# Mutations in an antibody Fv modeled against a Desulfobacteraceae ferredoxin

The target is a 4Fe-4S ferredoxin from Desulfobacteraceae.

Target sequence: MIKHGKPVIDLSECVLCDICVELCPDVFIKNSSDYIEVSENVEQLLYDDHGNLINPSLLEDIKDAIKTCRGDCISWDEKTETKSV

Starting Fv, numbered sequentially along each chain: VH: DVQLQESGPSLVKPSQTLSLTCSVTGDVRRAGALSWIRKFPGNRLEYMGYVTNKGKTYYNPSLKSRISITRDTSKNQYYLDLNSVTTEDTATYYCANANLQYWGQGTLVTVSA VL: DIVLTQSPATLSVTPGNSVSLSCRASQSVGRFFHWYQQKSHESPRLLIKYAYMRDSGIPSRFRGRGRGTRFRLSINSVETEDFGMYFCQQSDEFPDTFGGGTKLEIK

Predicted structure:
């Protein structure tokens, strides 16, 4: 199974090249200050209510964005297994 | 948008250091990572390297012992130094942003005795 | 370094006709592949990014396609301002590399 997680961006390392926005505009969004943010609904785009990956092509686009980032500012934050109940 | 402009000497003697400046105006945040590219006679392009807004550098291995890319954040300027030049370093030198969308006008540098 | 081989070296065309330019990579670059136009005494102009996406302001007659090792740039109904040099570039593996260029000239 692919591990549940989401992309995160370190704005202090971001060089504002916009490559990630261009590759994956549903996930990487420019805010009103022209900085890049990860969409608040990224987990809903990637996973169903049970944590199953429902959009593998979007995941590949995110991996492409991580690979090509010239500032090395995007990483994958794996979700810890916090569901115990 | 961002504007980039190269400046520096047009003639350099062999064995000297080629030194160029890229000046950035407009939305200067977008040139926080700046690349240097050169075009040789005969239309061959070579990616030389880049520097990030944190000062981290990435150099083409073919140039690694001769190249230095630096920046002055207070002036929004970026610098290329290429040591020990030969006539084979004669080229038009460009600066460009990280995704090579915005380019300077280019400056021809001739290396000749 | 990834070698990009462009063909043909020169392509002669009558305005109004369509052309296709080729670029081959020595290993897969996925879609991290781009096309530039350069006219005499000008800087390179980004045309197509990530194999198929036109840059802002690029006319729709320019179309890119391909993935992996083989890429093509199509120009439908060539216009007189389209004559010049065309370069491919990969950004999959540092250092970025460029093809040797295709000269598009009037027939």
């Amino acid at each position: 199974m692919i591990k549940h997680g989401k992309p995160v961006i370190d704005l202090s390392e971001c060089v504002l090249c916009d490559i990630c926005v261009e590759l994956c505009p549903d996930v990487f969004i420019k805010n009103s200050s022209d900085y890049i943010e990860v969409s608040e609904n990224v987990e809903q785009l990637l996973y169903d209510d049970h944590g199953n990956l429902i959009n593998p092509s979007l995941l590949e686009d995110i991996k492409d964005a991580i690979k090509t980032c010239r500032g090395d500012c995007i990483s994958w934050d794996e979700k810890t297994e916090t569901k115990s109940v | 948008d961002v504007q980039l402009q190269e400046s520096g000497p047009s003639l350099v003697k062999p064995s000297q250091t080629l030194s160029l400046t890229c000046s950035v105006t407009g939305d200067v945040r977008r040139a926080g990572a700046l690349s240097w590219i050169r075009k040789f006679p005969g239309n061959r392009l070579e990616y030389m390297g880049y520097v990030t807004n944190k000062g981290k550098t990435y150099y083409n291995p073919s140039l690694k012992s001769r190249i230095s890319i630096t920046r002055d954040t207070s002036k929004n300027q970026y610098y290329l130094d290429l040591n020990s030049v030969t006539t084979e370093d004669t080229a038009t030198y460009y600066c460009a942003n990280a995704n090579l969308q915005y380019w300077g006008q280019g400056t021809l540098v001739t290396v000749s005795a | 370094d990834i070698v990009l081989t462009q063909s043909p070296a020169t392509l002669s065309v009558t305005p109004g006709n369509s052309v296709s330019l080729s670029c081959r990579a020595s290993q897969s670059v996925g879609r991290f592949f781009h096309w530039y136009q350069q006219k005499s005494h000008e800087s390179p102009r980004l045309l197509i990014k990530y194999a198929y996406m036109r840059d802002s302001g690029i006319p729709s007659r320019f179309r890119g396609r391909g993935r992996g090792t083989r890429f093509r740039l199509s120009i439908n109904s060539v216009e007189t301002e389209d004559f010049g040099m065309y370069f491919c570039q990969q950004s999959d593996e540092f250092p970025d590399t460029f093809g040797g260029g295709t000269k598009l000239e009037i027939k």

Every structure and binding outcome described here is computed rather than measured.

## Step 1: Heavy-chain N99L + light-chain D96N

Heavy-chain N99L + light-chain D96N is predicted to bind far more weakly than the starting design, which remains the current lead. N99 in CDR-H3 hydrogen-bonds to the backbone of target C17 and packs against I19, while D96 in CDR-L3 forms a salt bridge with target R70. Leucine has no polar side-chain group and asparagine no charge, so either loss could matter. The variant cannot be placed reliably on the target.

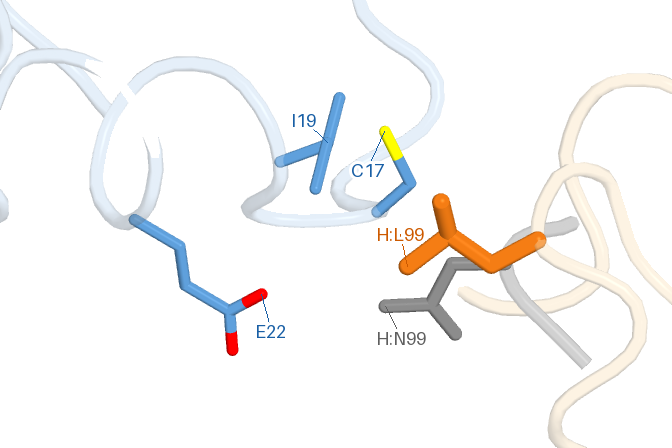
Heavy-chain N99L near target C17, I19 and E22, with the old side chain gray, the new one orange and target residues blue. These views use one predicted model apiece and draw its polar contacts as dashes; the text follows the consensus of the predictions, so the two can differ.

## Step 2: Heavy-chain R29K + light-chain R31L

With heavy-chain R29K + light-chain R31L, predicted affinity falls. R29 in CDR-H1 packs against target L16 and Y35 and hydrogen-bonds to the latter; R31 in CDR-L1 pairs with target D61 and D64. Lysine offers fewer hydrogen-bonding geometries than arginine, and leucine cannot form salt bridges. The variant's pose is uncertain, and neither mutation is kept.

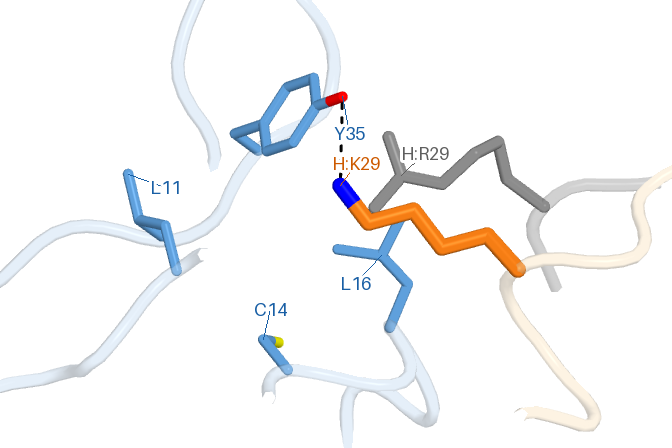
Heavy-chain R29K near target L11, C14, L16 and Y35.

## Step 3: Heavy-chain G32R + light-chain S91F

Heavy-chain G32R + light-chain S91F is expected to leave the Fv better able to bind, and becomes the current lead. In CDR-H1, where glycine made no stable contact, R32 packs against target V15 and L16 and hydrogen-bonds to the C14 backbone. In CDR-L3, S91 only grazed target R70, whereas F91 rests on T68.

Heavy-chain T52 also reaches target V15, although heavy-chain R29 and R30 give up contacts around target L16. Both larger side chains plausibly fill unused space, but their contributions cannot be separated.

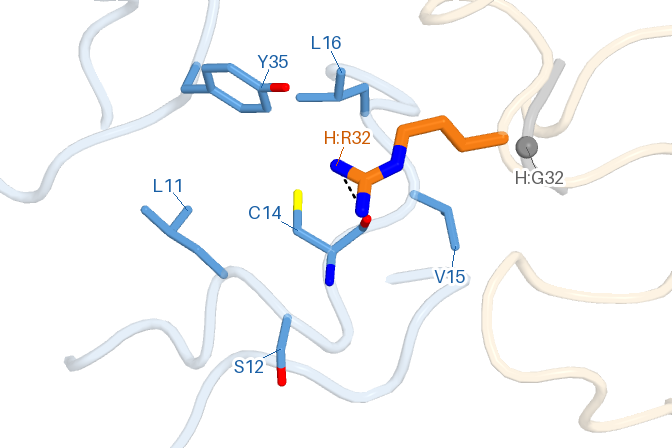
Heavy-chain G32R near target C14, V15, L16 and Y35.

## Step 4: Light-chain E93D

The light-chain E93D mutant should bind about as avidly as the current lead. Neither acid holds a stable target contact from this CDR-L3 position, so shortening the side chain appears to matter little. It is not adopted here.

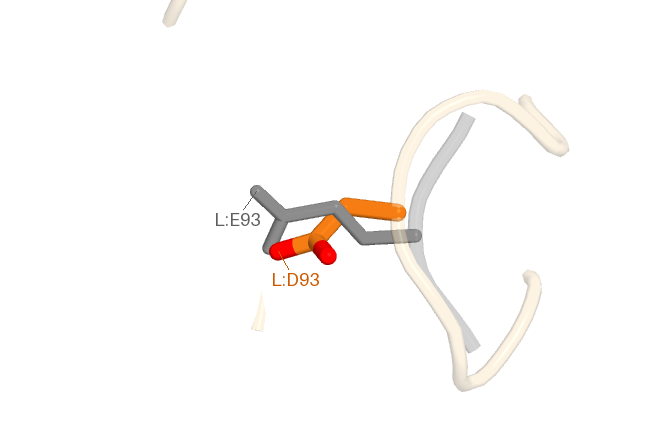
Light-chain E93D, with no target residue close enough to be drawn.

## Step 5: Heavy-chain R32I + light-chain F91Y

The affinity of heavy-chain R32I + light-chain F91Y is estimated to be far below that of the current lead. I32 still touches target V15 but loses arginine's contacts with L16 and the C14 backbone. Y91 packs on target T68 as phenylalanine did, while light-chain R31 loses its salt bridges to target D61 and D64. Isoleucine's short, nonpolar side chain and tyrosine's added hydroxyl are both possible causes, and the pair is discarded.

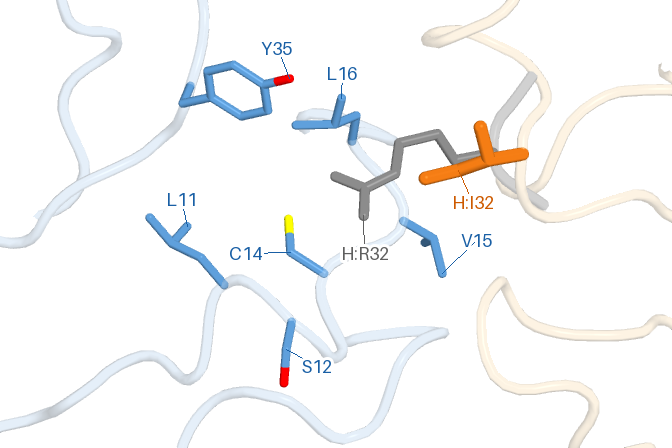
Heavy-chain R32I near target C14, V15, L16 and Y35.

## Step 6: Heavy-chain Y50L + N99L + light-chain D96T

Modeling suggests that heavy-chain Y50L + N99L + light-chain D96T greatly loosens binding, and the current lead stands. Y50 in CDR-H2 packs against target R70 and hydrogen-bonds to its backbone, D96 pairs with its charge, and N99 bonds to the target C17 backbone. The replacements remove the groups behind all three polar interactions. As in step 1, which also changed N99 and D96, no dependable pose emerges.

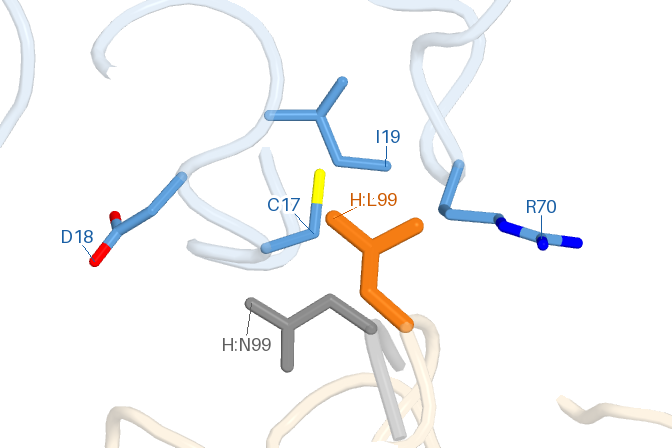
Heavy-chain N99L near target C17, D18, I19 and R70, with the variant laid onto the earlier design's pose.

## Step 7: Heavy-chain R29F + Y50F + light-chain R31N

Heavy-chain R29F + Y50F + light-chain R31N is predicted to bind more weakly than the current lead and is not kept. F29 trades a hydrogen bond to the target S33 backbone for packing against L16, D34 and Y35. F50 still packs on target R70 but lacks the hydroxyl to bond with its backbone. N31 loses arginine's contacts with target L23, D61 and D64. The added packing apparently does not offset these losses.

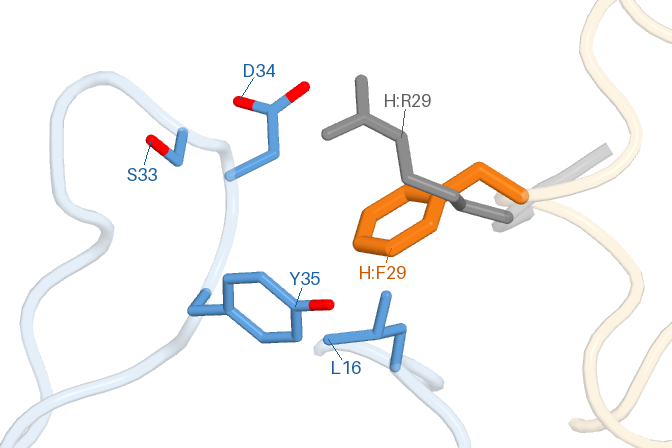
Heavy-chain R29F near target L16, S33, D34 and Y35.

## Step 8: Heavy-chain R32G + A33P + light-chain D55E

Introducing heavy-chain R32G + A33P + light-chain D55E sharply lowers predicted affinity, so the current lead is retained. G32 merely brushes target V15, giving up arginine's hold on C14 through L16. P33 extends alanine's V15 contact to target R70 and G71, but heavy-chain Y50 loses its bond to the R70 backbone. In CDR-L2, D55 had no stable contact, whereas the longer E55 approaches target E22 and probably repels it.

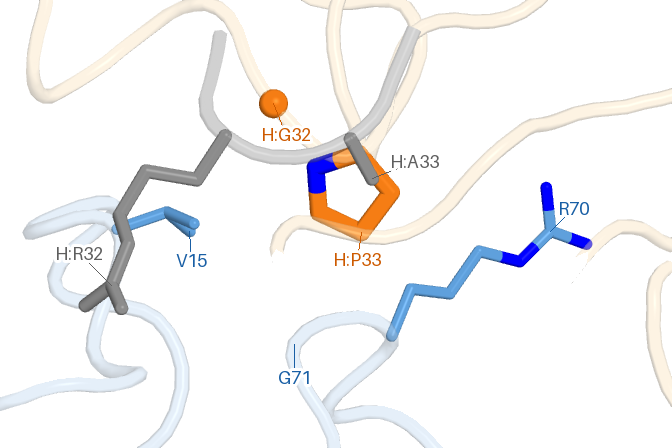
Heavy-chain R32G + A33P near target V15, R70 and G71, with the old binder laid onto the new pose.

## Step 9: Heavy-chain Y58M + light-chain F94A

Heavy-chain Y58M + light-chain F94A is expected to leave the Fv less able to bind, and is dropped. Methionine cannot reproduce the hydrogen bond from Y58 in CDR-H2 to target D72, and A94 loses the phenylalanine's slight contact with target R70. Heavy-chain Y50 also stops packing on R70, which suggests that the removed rings help organize this region.

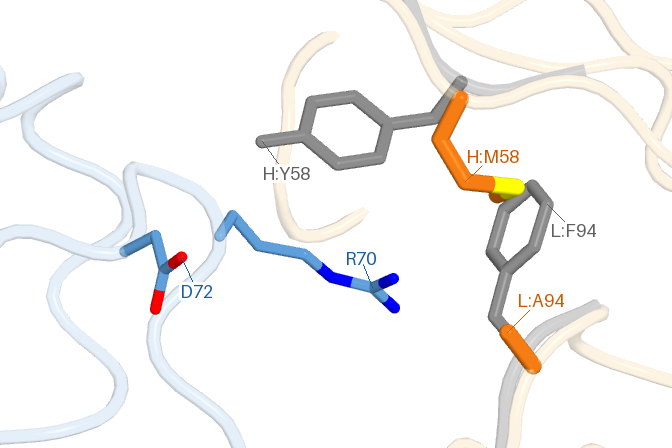
Heavy-chain Y58M + light-chain F94A near target R70 and D72.

## Step 10: Heavy-chain A33V + light-chain F32Y + F91L

The heavy-chain A33V + light-chain F32Y + F91L mutant should bind far less avidly than the current lead, and is set aside. V33 adds target R70 to its V15 contact. Y32 in CDR-L1 gains a hydrogen bond to target D64 but leaves L23, and L91 loses the packing on target T68. Heavy-chain R32 no longer packs against target V15 and L16, and heavy-chain Y50 loses its backbone bond, so the changes may shift the overall fit.

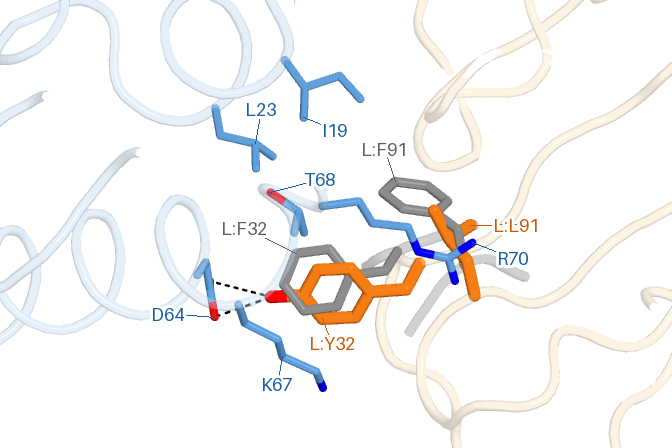
Light-chain F32Y + F91L near target L23, D64, T68 and R70.

## Step 11: Heavy-chain N53Q + light-chain D92Y + E93D

Heavy-chain N53Q + light-chain D92Y + E93D has a higher estimated affinity and becomes the current lead. In CDR-H2, the longer Q53 moves its hydrogen bond from the backbone of target S12 to that of C14. In CDR-L3, Y92 packs against target K67 and hydrogen-bonds to D64, while D93 takes over the K67 salt bridge from D92.

Light-chain F91 now reaches target I19, as heavy-chain N99 stops packing there and light-chain R31 loses its salt bridges. E93D alone changed little in step 4, so any value it has probably depends on the accompanying mutations.

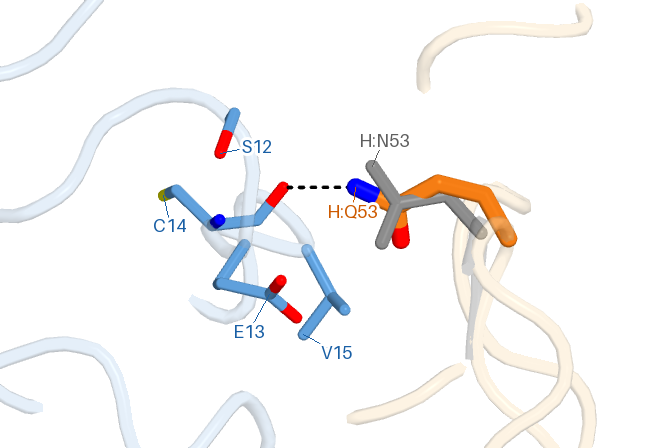
Heavy-chain N53Q near target S12, E13, C14 and V15.

## Step 12: Light-chain F91A

The modeled complex suggests that light-chain F91A loosens binding. Alanine loses the ring's packing against target I19 and only skims T68 and R70. Light-chain R31 and K49 gain contacts, apparently without compensating. This single mutation points to the value of hydrophobic bulk here, and F91 stays.

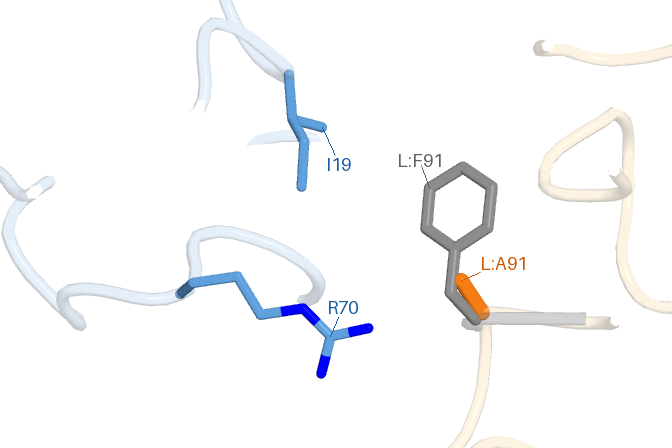
Light-chain F91A near target I19 and R70.

## Step 13: Heavy-chain R32D + Y50D

Heavy-chain R32D + Y50D is predicted to bind far more weakly than the current lead and is rejected. D32 keeps only the contact with target V15, losing those with C14, L16 and Y35. D50 makes no stable contact, although the tyrosine it replaces lay against the positively charged target R70. Short acids seem to lack the reach and packing surface of the original residues.

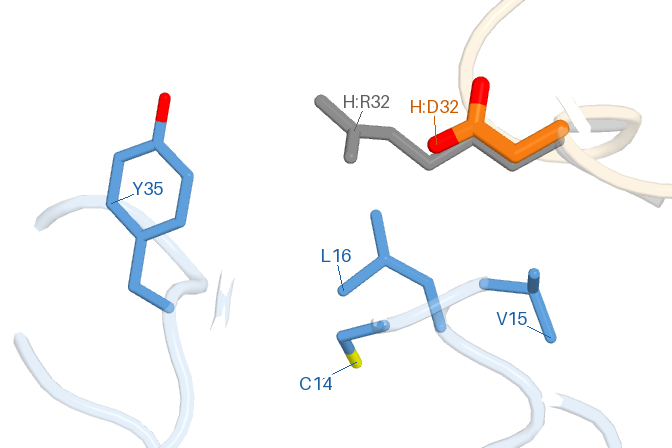
Heavy-chain R32D near target C14, V15, L16 and Y35.

## Step 14: Light-chain F91D

With light-chain F91D, predicted affinity drops steeply, and F91 is again retained. Aspartate forms a salt bridge with target R70 but abandons I19, and light-chain Y50 loses a hydrogen bond to target E22. The penalty exceeds that of alanine, possibly because placing a charge beside a hydrophobic surface costs more than the salt bridge returns.

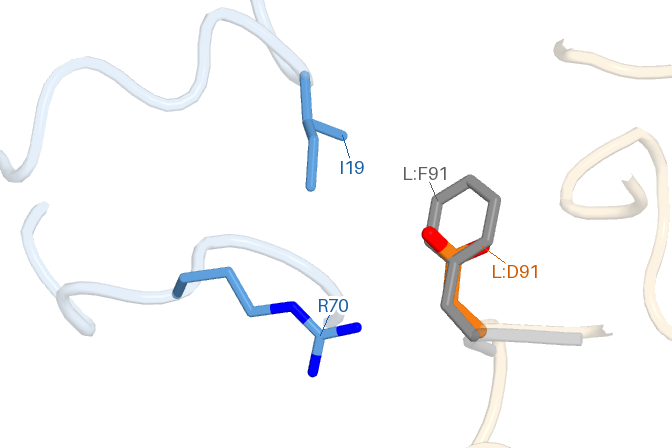
Light-chain F91D near target I19 and R70.

## Step 15: Light-chain F32H

Light-chain F32H is expected to improve the Fv's ability to bind, and becomes the current lead. Histidine packs against the same target residues as phenylalanine: L23, D64 and T68. Light-chain R31 and Y50 gain packing on target L23, and heavy-chain K54 on target E13, while two polar interactions with target E22 disappear. A smaller, more polar ring may suit this partly polar surface, but the contacts do not clearly explain the gain.

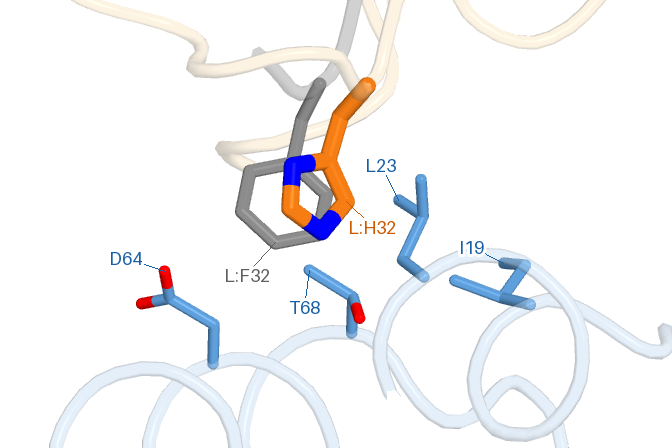
Light-chain F32H near target I19, L23, D64 and T68.

## Step 16: Light-chain F91I + F94L

The light-chain F91I + F94L mutant should bind far less avidly than the current lead, and is not kept. I91 still packs against target I19 and adds R70, while L94 grazes R70 as phenylalanine did. These contacts do not account for so large a decline. Flat aromatic rings may support CDR-L3 in a way that branched side chains cannot.

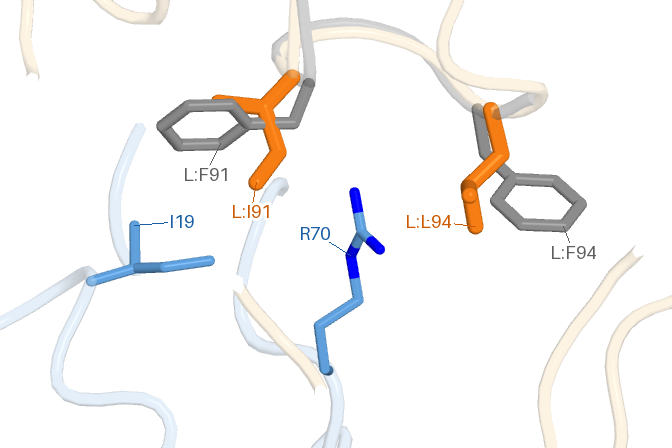
Light-chain F91I + F94L near target I19 and R70.

## Step 17: Light-chain Y50W + F91M + F94Y

The affinity of light-chain Y50W + F91M + F94Y is estimated to be much lower, leaving the current lead unchanged. W50 in CDR-L2 keeps tyrosine's packing on target I19, E22 and L23 and adds a hydrogen bond to E22. Y94 packs against and bonds to target R70. M91, however, makes only glancing contact with target I19, and heavy-chain K54 leaves target S12 and E13. Losing F91 may again contribute, although the larger W50 could also disturb the fit.

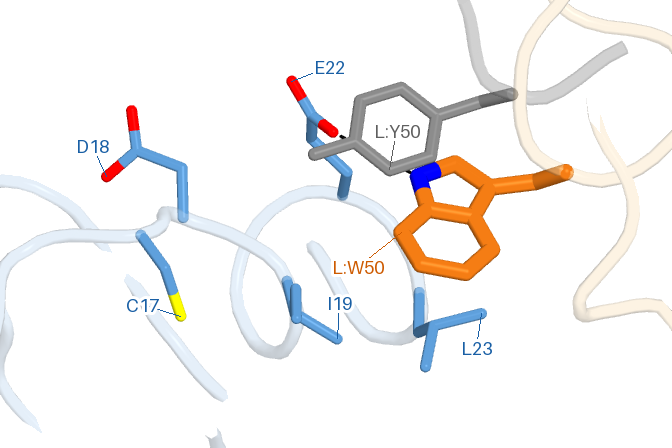
Light-chain Y50W near target I19, E22 and L23.

## Step 18: Heavy-chain K54L

Modeling suggests that heavy-chain K54L leaves binding about the same. Leucine keeps lysine's packing against target E13 and loses that against S12, so the charge at this CDR-H2 position appears dispensable. The mutation is not adopted.

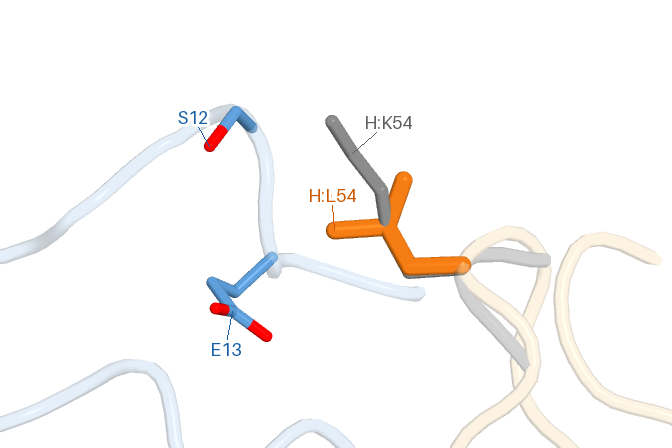
Heavy-chain K54L near target S12 and E13.

## The best design and what the target favors

The best design is the current lead from step 15, which carries heavy-chain G32R + N53Q and light-chain F32H + S91F + D92Y + E93D. It has a confidently modeled interface and is predicted to bind far more strongly than the starting Fv.

Final sequence: VH: DVQLQESGPSLVKPSQTLSLTCSVTGDVRRARALSWIRKFPGNRLEYMGYVTQKGKTYYNPSLKSRISITRDTSKNQYYLDLNSVTTEDTATYYCANANLQYWGQGTLVTVSA VL: DIVLTQSPATLSVTPGNSVSLSCRASQSVGRHFHWYQQKSHESPRLLIKYAYMRDSGIPSRFRGRGRGTRFRLSINSVETEDFGMYFCQQFYDFPDTFGGGTKLEIK

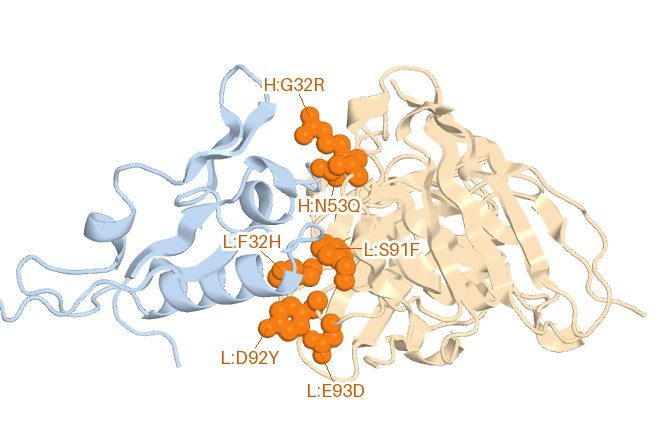
The final complex, with the target pale blue, the binder pale orange and the side chains that differ from the start shown as orange spheres.

Along the target loop from C14 to L16, the predictions favor long side chains that combine packing with hydrogen bonding: heavy-chain R32 covers V15 and L16, and heavy-chain Q53 bonds to the C14 backbone. Around target R70 and D72, they favor keeping the hydroxyl-bearing rings of heavy-chain Y50 and Y58 and the acid of light-chain D96. These preferences rest on combined mutations, as does the case for keeping heavy-chain N99.

On the target helices, the predictions favor rings: light-chain F91 against I19, Y50 across I19, E22 and L23, and H32 against L23, D64 and T68. Light-chain Y92 and D93 together supply packing, a hydrogen bond and a counter-charge for target D64 and K67. Single mutations give the most direct support to F91 and H32.

The predictions disfavor alanine and especially aspartate at light-chain position 91, and every variant that replaces light-chain F91 or heavy-chain R32 fares worse. A new salt bridge or hydrogen bond does not appear to be worth the loss of established packing.